Client: An aspartate on my target, 30S ribosomal protein S8 from Halobacteriales, meets my nanobody through both backbone and side chain.

The target is: MDDQAIKNEIVYAMVRKRITGGNKKQVTTIVGMPLPSHLEGRGKALIDDLVQDGVVERYGGGHRANVRLSSLDAGVAYLRANDGEVPFGFE

The starting nanobody is: QLQLVETGGGLVKPGGSLRLSCVVSGFKIEYFRMAWVRQAPGKELEWVSSISPIAASTYYEDSVKGRFTISTDNAKNTLYLQMSSLKPEDTAVYYCARPSSPESRDIRLFQHWGQGTQVTVSS

Computed backbone of the complex, before any changes:
């Protein structure tokens, strides 16, 4: 599973679980949902790319910041642009 | 962090053309709906045009349809408004903005705004 596939799995899980608006989760929770344990470390590092792209927003201070999608629409757009699967019911 | 900077405004005669640019930093515009909004002297903000992410669907206020073209250059992270057949009533400050919801026309819901660029259409 390459880096783009890992990012797609993270965004897919966030869209499917509606992690946006007031619904924020810790990074460890987000990467643990879709990824096998040996990829969670890489998944944490790739969250930074998703934040840089603006698709994911970081909230709170320190090492245990929470994250959410900027919007469900941004998450869906990301998946479509990067050949990711879009969760059923979000088209 | 997030910054939208409009350029390209100026003085132009009726019938003329201008291209406005909005350089964006802090997010990739390709994943977001983007909009142009204008404010004529003494008037309220008016939605002008929107572009949907990746699908490249474009939307226009009726009075500019056929004269204005919204577009993006994702590699430069830049939004454009090509304006042609300009009229004195197009005189306004033009802002680029990011709508907060799929409803692209309700400017009360727009999250991030640029500083604006002045367009003046006059003989």
């Amino acid at each position: 599973m390459d880096d783009q596939a890992i990012k797609n799995e993270i965004v897919y899980a966030m869209v499917r679980k509606r992690i946006t608006g007031g619904n924020k989760k810790q990074v460890t929770t987000i990467v643990g949902m879709p990824l096998p344990s040996h990829l969670e470390g890489r998944g944490k590092a790739l969250i930074d790319d998703l934040v840089q792209d603006g698709v994911v927003e970081r909230y709170g201070g320190g090492h245990r910041a929470n994250v959410r999608l900027s919007s469900l629409d941004a998450g869906v757009a990301y998946l479509r642009a990067n050949d990711g699967e879009v969760p059923f019911g979000f088209e | 962090q997030l910054q939208l900077v409009e350029t390209g405004g100026g003085l132009v005669k009726p019938g003329g053309s201008l291209r406005l640019s909005c350089v964006v930093s802090g997010f990739k515009i390709e994943y977001f709906r983007m909009a142009w909004v204008r404010q004529a002297p003494g008037k309220e903000l008016e939605w002008v045009s929107s572009i949907s992410p990746i699908a490249a669907s474009t939307y226009y206020e009726d009075s500019v349809k056929g004269r204005f073209t919204i577009s993006t250059d994702n590699a430069k992270n830049t939004l454009y408004l090509q304006m042609s057949s300009l009229k004195p009533e197009d005189t306004a400050v033009y802002y680029c903005a990011r709508p907060s919801s799929p409803e692209s026309r309700d400017i009360r819901l727009f999250q991030h705004w640029g500083q604006g660029t002045q367009v003046t259409v006059s003989s």

Consultant: That is target Asp53, numbering each chain sequentially rather than by an antibody scheme. All structures and binding effects here are predictions, not measurements. Each design is compared with the incumbent, the best binder so far.

Client: Binder Tyr31, in CDR1, lies against target Asp53, Val55, Tyr78 and Ala81 and hydrogen-bonds to Asn82. Say we engineer Tyr31 to Phe. Gain, loss, or no real change?

Consultant: A predicted loss, with no reliable pose. Phe lacks only the hydroxyl, so the bond to Asn82 probably matters.

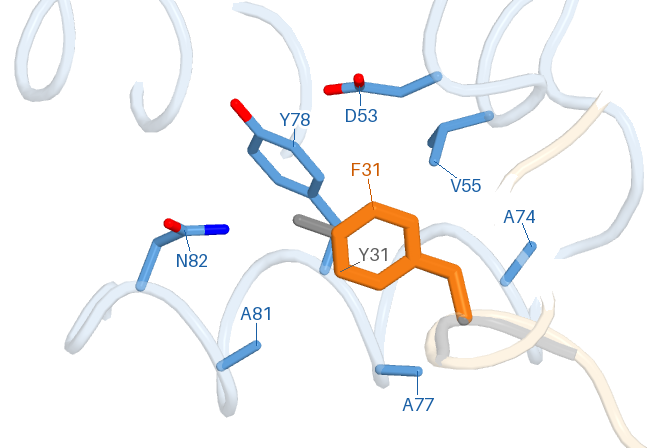
Tyr31 to Phe near target Tyr78 and Asn82, with the old side chain gray, the new orange and target residues blue. The close-ups each come from a single predicted structure, whose polar contacts are dashed; the text follows the consensus of the predictions, so the two can differ.

Client: Binder Phe32 rests on target Gly54, Ser70 and Ala74, while binder Ser101 has no steady contact. Would Phe32 to Tyr with Ser101 to Asn make the binder better?

Consultant: Probably not; it looks far worse, and its placement is uncertain. The ring's seat may lack room for a hydroxyl, though neither mutation is isolated.

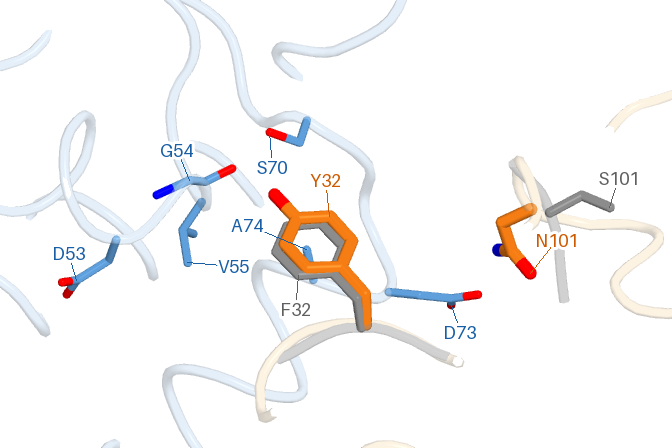
Phe32 to Tyr and Ser101 to Asn, overlaid on the earlier pose, with target Gly54, Ser70 and Ala74.

Client: Binder Lys28 makes a backbone hydrogen bond and salt bridge with target Asp53. Binder Ile29 has no steady partner, and Ile54 meets target Ala77 and Arg80. Would Lys28 to Pro, Ile29 to Val and Ile54 to Phe help or hurt?

Consultant: Hurt badly, by prediction, leaving no trustworthy pose. Proline has neither a backbone NH nor a charge, which could disrupt the Asp53 pairing, but the other mutations may contribute.

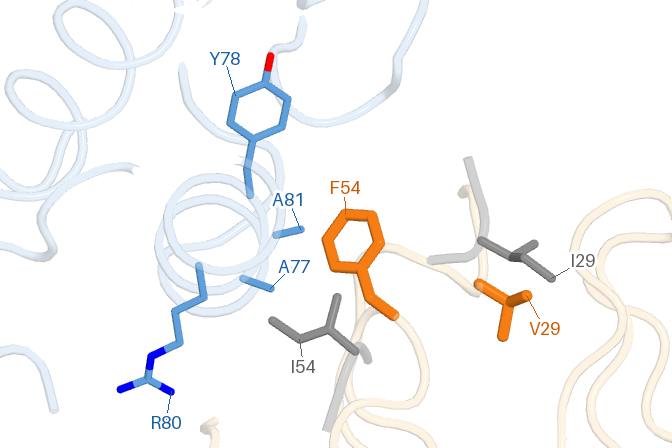
Ile54 to Phe and Ile29 to Val, with target Ala77 and Arg80.

Client: Rate Ile54 to Leu alone, at that CDR2 contact with Ala77 and Arg80.

Consultant: Beneficial, most likely, and it becomes the incumbent. Leu54 sits against target Ala77, which binder Tyr31 now also reaches, and binder Arg98 gains a salt bridge to target Glu57. Moving the side chain's branch outward may let the loops settle better.

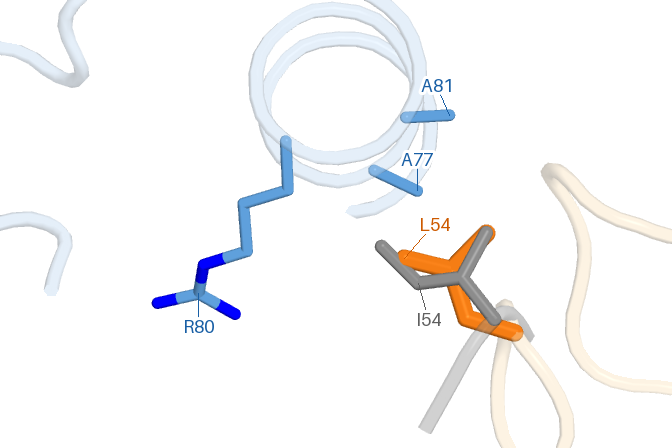
Ile54 to Leu beside target Ala77, Arg80 and Ala81.

Client: Binder Leu54 contacts target Ala77; binder Arg108 has no regular partner. Does Leu54 to Val with Arg108 to Glu bring stronger binding?

Consultant: No, predicted binding weakens. Val54 only grazes target Arg80, Glu108 stays unengaged, and the Arg98 salt bridge disappears. Valine may be too short, though the charge reversal could also matter.

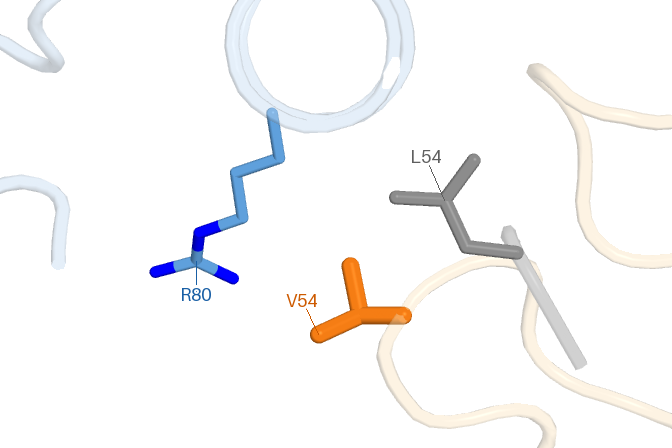
Leu54 to Val near target Arg80, with the old binder overlaid on the new pose.

Client: Binder Pro53 brushes target Asp73 and Ala77. Say we engineer Pro53 to Val. Gain, loss, or no real change?

Consultant: A large predicted loss. Val53 actually sits more firmly against Ala77, so contacts don't explain it. Proline's ring may hold CDR2 in shape.

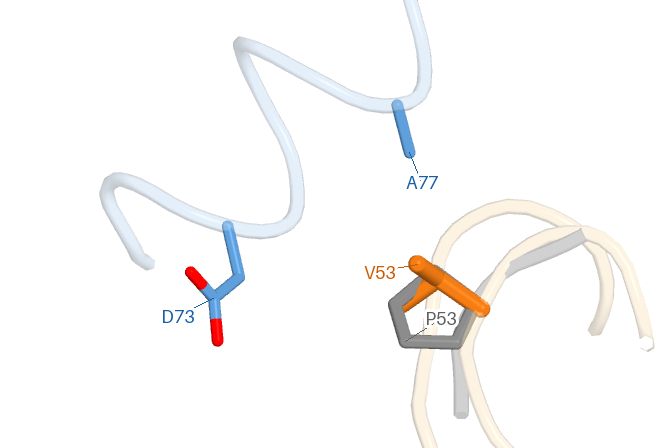
Pro53 to Val beside target Asp73 and Ala77.

Client: Binder Phe27 skims target Gln52, Asp53 and Gly54. Binder Tyr31 lies against target Tyr78 and bonds to Asn82, and binder Arg98 pairs with target Glu57. Would Phe27 to Tyr, Tyr31 to Arg and Arg98 to Phe improve things?

Consultant: Probably not; it looks much worse, without a dependable pose. Losing aromatic packing and a salt bridge together is a plausible cause.

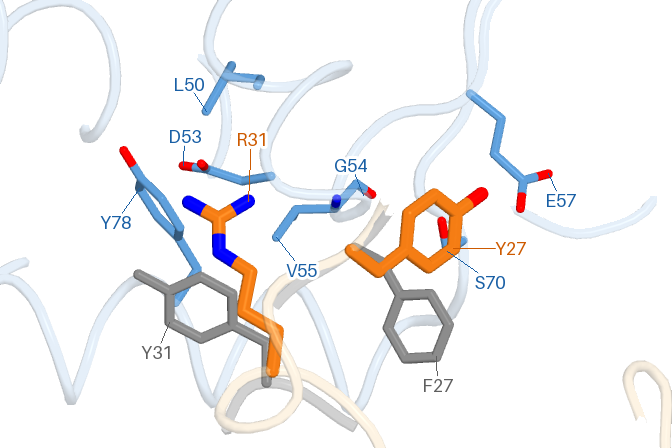
Tyr31 to Arg and Phe27 to Tyr, overlaid on the earlier pose, with target Asp53, Val55 and Tyr78.

Client: Would Pro53 to Arg, at that light contact with target Asp73 and Ala77, help or hurt?

Consultant: It is expected to hurt greatly, and no clear pose emerges. Any attraction to Asp73 apparently fails to make up for proline's compact rigidity.

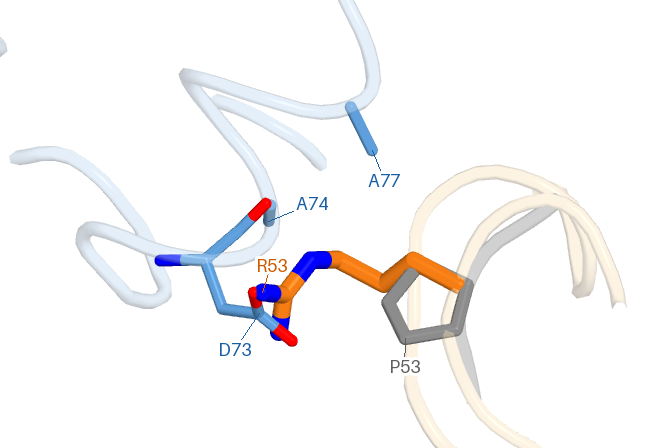
Pro53 to Arg, overlaid on the earlier pose, near target Asp73 and Ala77.

Client: Rate Pro53 to Tyr, at the same contact.

Consultant: Very harmful, most likely, with the placement unresolved. Branched, charged and aromatic replacements all fare poorly, suggesting that the loop relies on proline's backbone constraint.

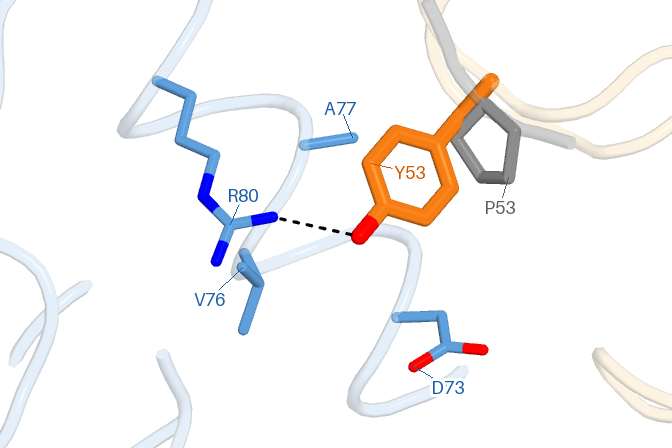
Pro53 to Tyr near target Asp73, Ala77 and Arg80.

Client: Binder Phe27 skims target Gln52 through Gly54, binder Phe32 covers target Gly54, Ser70 and Ala74, and binder Leu54 meets target Ala77. Do Phe27 to Leu, Phe32 to Asp and Leu54 to Phe strengthen binding?

Consultant: No, modelled binding weakens sharply, with no credible pose. Burying a charge where Phe32 sits is probably costly, although the effects can't be separated.

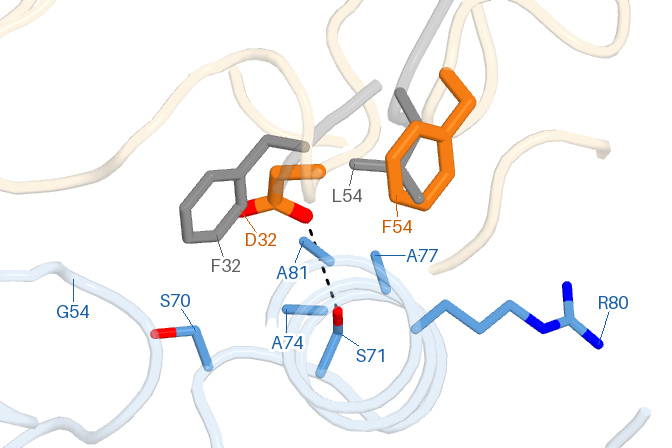
Phe32 to Asp and Leu54 to Phe, with target Gly54, Ser70, Ala74 and Ala77.

Client: Say we engineer only Phe32 to Asn, over target Gly54, Ser70 and Ala74. Gain, loss, or no real change?

Consultant: A large predicted loss, and no settled pose. Those small target residues probably offer a surface that a flat, nonpolar ring covers and a short amide cannot.

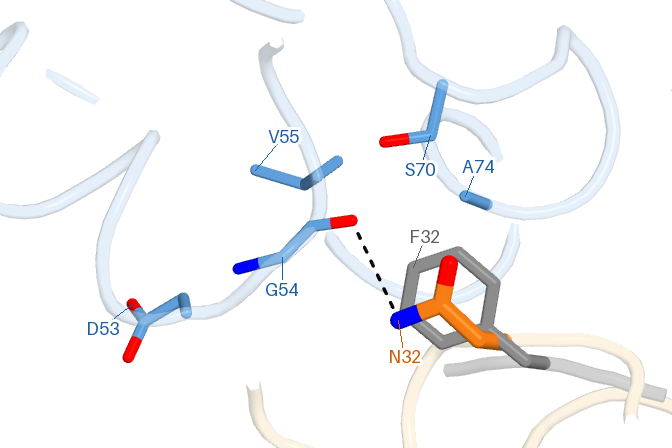
Phe32 to Asn beside target Gly54, Ser70 and Ala74.

Client: Binder Ala56, Ser100 and Ile107 have no lasting target contacts. Would Ala56 to Thr, Ser100 to Asp and Ile107 to Pro make the binder better?

Consultant: Probably, yes, and all three enter the incumbent. Asp100 just reaches target Ser71 and the others stay unengaged, so contacts explain little. Proline might stiffen CDR3.

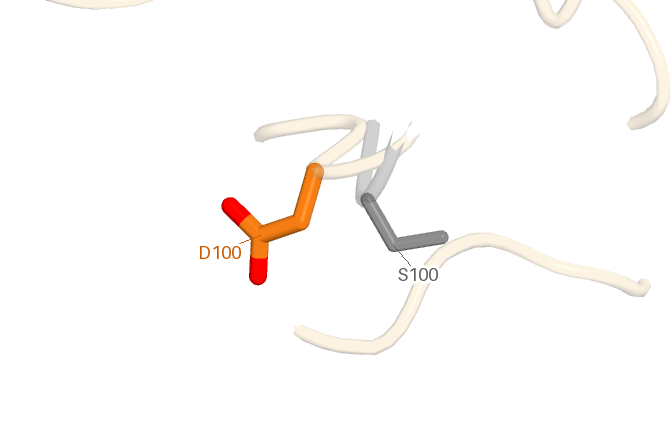
Ser100 to Asp, with no target residue close enough to draw.

Client: Binder Phe32 still covers target Gly54, Ser70 and Ala74, and binder Leu54 now meets target Ala77 and Arg80. Would Phe32 to Leu with Leu54 to His help or hurt?

Consultant: Hurt severely, the prediction says, with no convincing pose. One mutation removes a flat ring and the other makes a greasy contact more polar; either could be responsible.

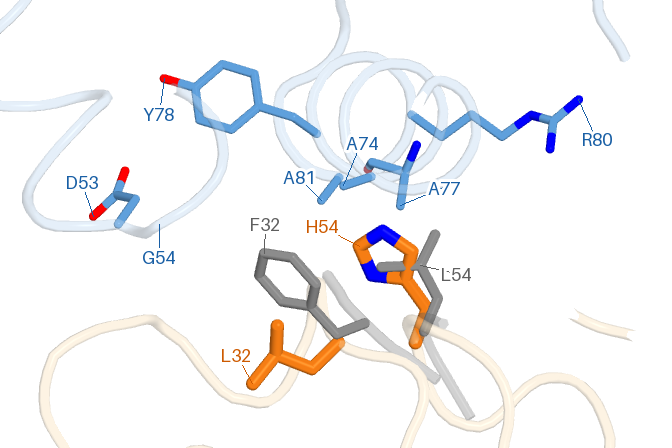
Leu54 to His and Phe32 to Leu, overlaid on the earlier pose, with target Gly54, Ala74 and Ala77.

Client: Binder Gly26 grazes target Gln52 and Gly54, and binder Pro102 rests on target Asp73. Binder Tyr31 spans target Asp53, Val55, Ala77, Tyr78 and Ala81, bonding to Asn82. Rate Gly26 to Gln, Tyr31 to Leu and Pro102 to His.

Consultant: Very harmful, most likely. Gln26 brushes target Val51, Gln52 and Gly54, Leu31 keeps only Ala77 and Tyr78, and His102 loses Asp73. The reduced packing and missing hydrogen bond probably account for it.

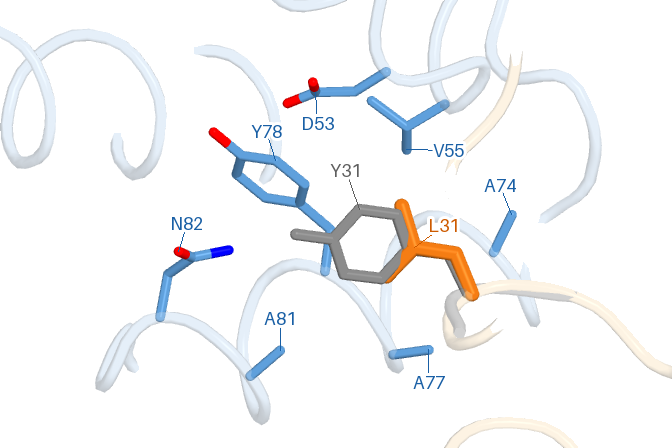
Tyr31 to Leu near target Ala77, Tyr78 and Asn82.

Client: Binder Tyr31 has those same contacts, and Asp100 lightly touches target Ser71. Does Tyr31 to Ser with Asp100 to Asn bring stronger binding?

Consultant: No, computed binding is far weaker, and the pose is doubtful. Serine's hydroxyl probably can't reach Asn82, and the ring is gone, though Asn100 may contribute.

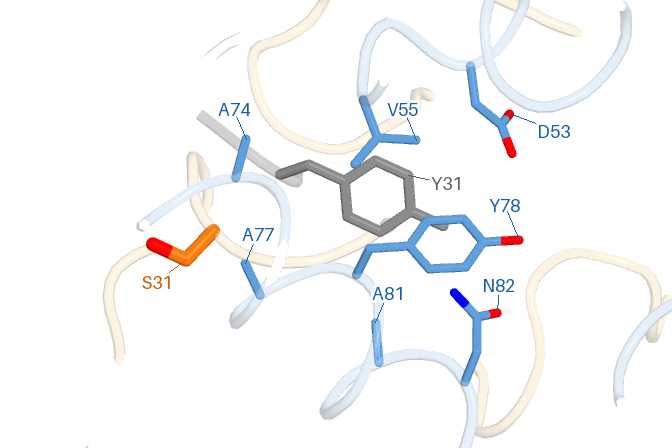
Tyr31 to Ser near target Val55, Tyr78 and Asn82.

Client: Binder Gly26 skims target Gln52 and Gly54, while binder Phe32 occupies target Gly54, Ser70 and Ala74. Say we engineer Gly26 to Lys and Phe32 to Leu. Gain, loss, or no real change?

Consultant: A large predicted loss, without a reliable placement. Both designs containing Leu32 fare badly, which points to the missing ring without isolating it.

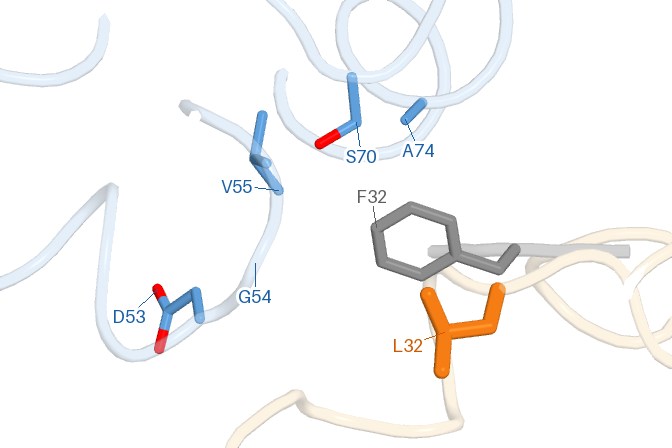
Phe32 to Leu, overlaid on the earlier pose, with target Gly54, Ser70 and Ala74.

Client: Binder Lys28 holds target Asp53 by backbone bond, packing and salt bridge; binder Arg33 has no steady partner. Would Lys28 to Arg with Arg33 to Ser make the binder better?

Consultant: Probably, yes, and both are carried forward. Arg28 keeps the backbone bond and packing without the salt bridge, suggesting that bridge is dispensable. Ser33 stays unengaged, so contacts don't explain the gain.

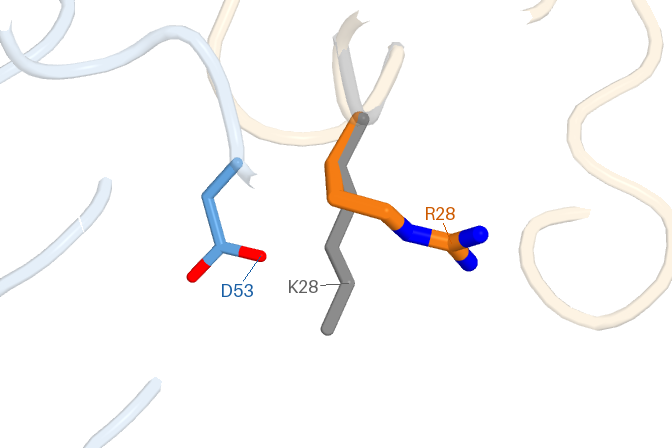
Lys28 to Arg beside target Asp53.

Client: Binder Gly26 and Phe27 skim the target around Gln52 and Gly54, and binder Arg98 pairs with target Glu57. Would Gly26 to Lys, Phe27 to Val and Arg98 to Tyr help or hurt?

Consultant: They are predicted to hurt greatly. Lys26 grazes target Gln52 and Asp53, and Val27 settles against Gly54, but Tyr98 finds no steady partner and binder Phe32 loses target Ser70. Breaking the Glu57 salt bridge is a plausible contributor.

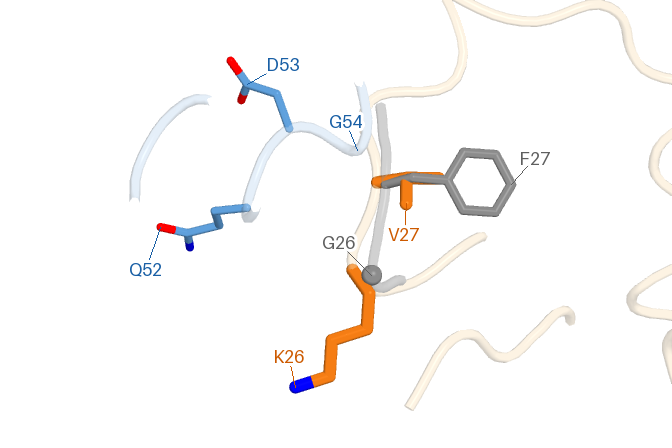
Phe27 to Val and Gly26 to Lys beside target Gln52, Asp53 and Gly54.

Client: Which design ranks highest overall?

Consultant: The one carrying Lys28 to Arg, Arg33 to Ser, Ile54 to Leu, Ala56 to Thr, Ser100 to Asp and Ile107 to Pro. It is predicted to bind far better than the start, with a confidently modelled interface.

Its sequence is: QLQLVETGGGLVKPGGSLRLSCVVSGFRIEYFSMAWVRQAPGKELEWVSSISPLATSTYYEDSVKGRFTISTDNAKNTLYLQMSSLKPEDTAVYYCARPDSPESRDPRLFQHWGQGTQVTVSS

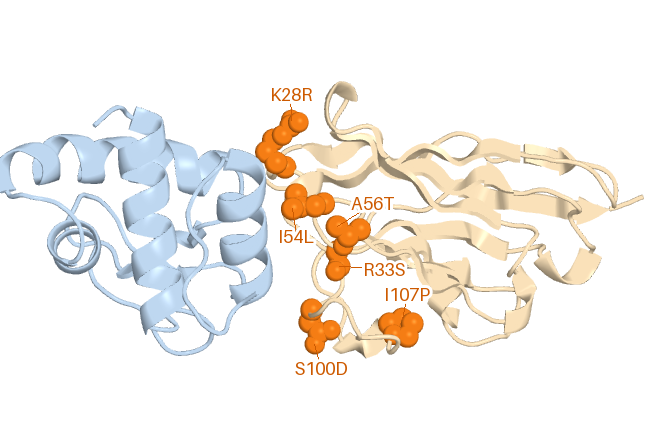
The whole final complex, target pale blue and binder pale orange, with side chains that differ from the start as orange spheres.

Client: What does this target want from a binder?

Consultant: The predictions favor aromatic rings in CDR1: Tyr31, lying against target Val55, Ala77 and Tyr78 with its hydroxyl at Asn82, and Phe32, covering target Gly54, Ser70 and Ala74. Binder position 28 should keep its backbone bond to target Asp53, as Arg and Lys do. In CDR2 they favor rigid Pro53, with Leu54 against target Ala77. In CDR3, Arg98 pairs with target Glu57 and Pro102 rests on target Asp73, though neither is varied alone.

They argue against replacing Pro53, removing Tyr31's hydroxyl, or putting a small polar residue at binder position 32. Less certainly, since those mutations come in groups, they disfavor Pro at 28, Leu or Tyr at 32, Val, Phe or His at 54, and aromatics at 98.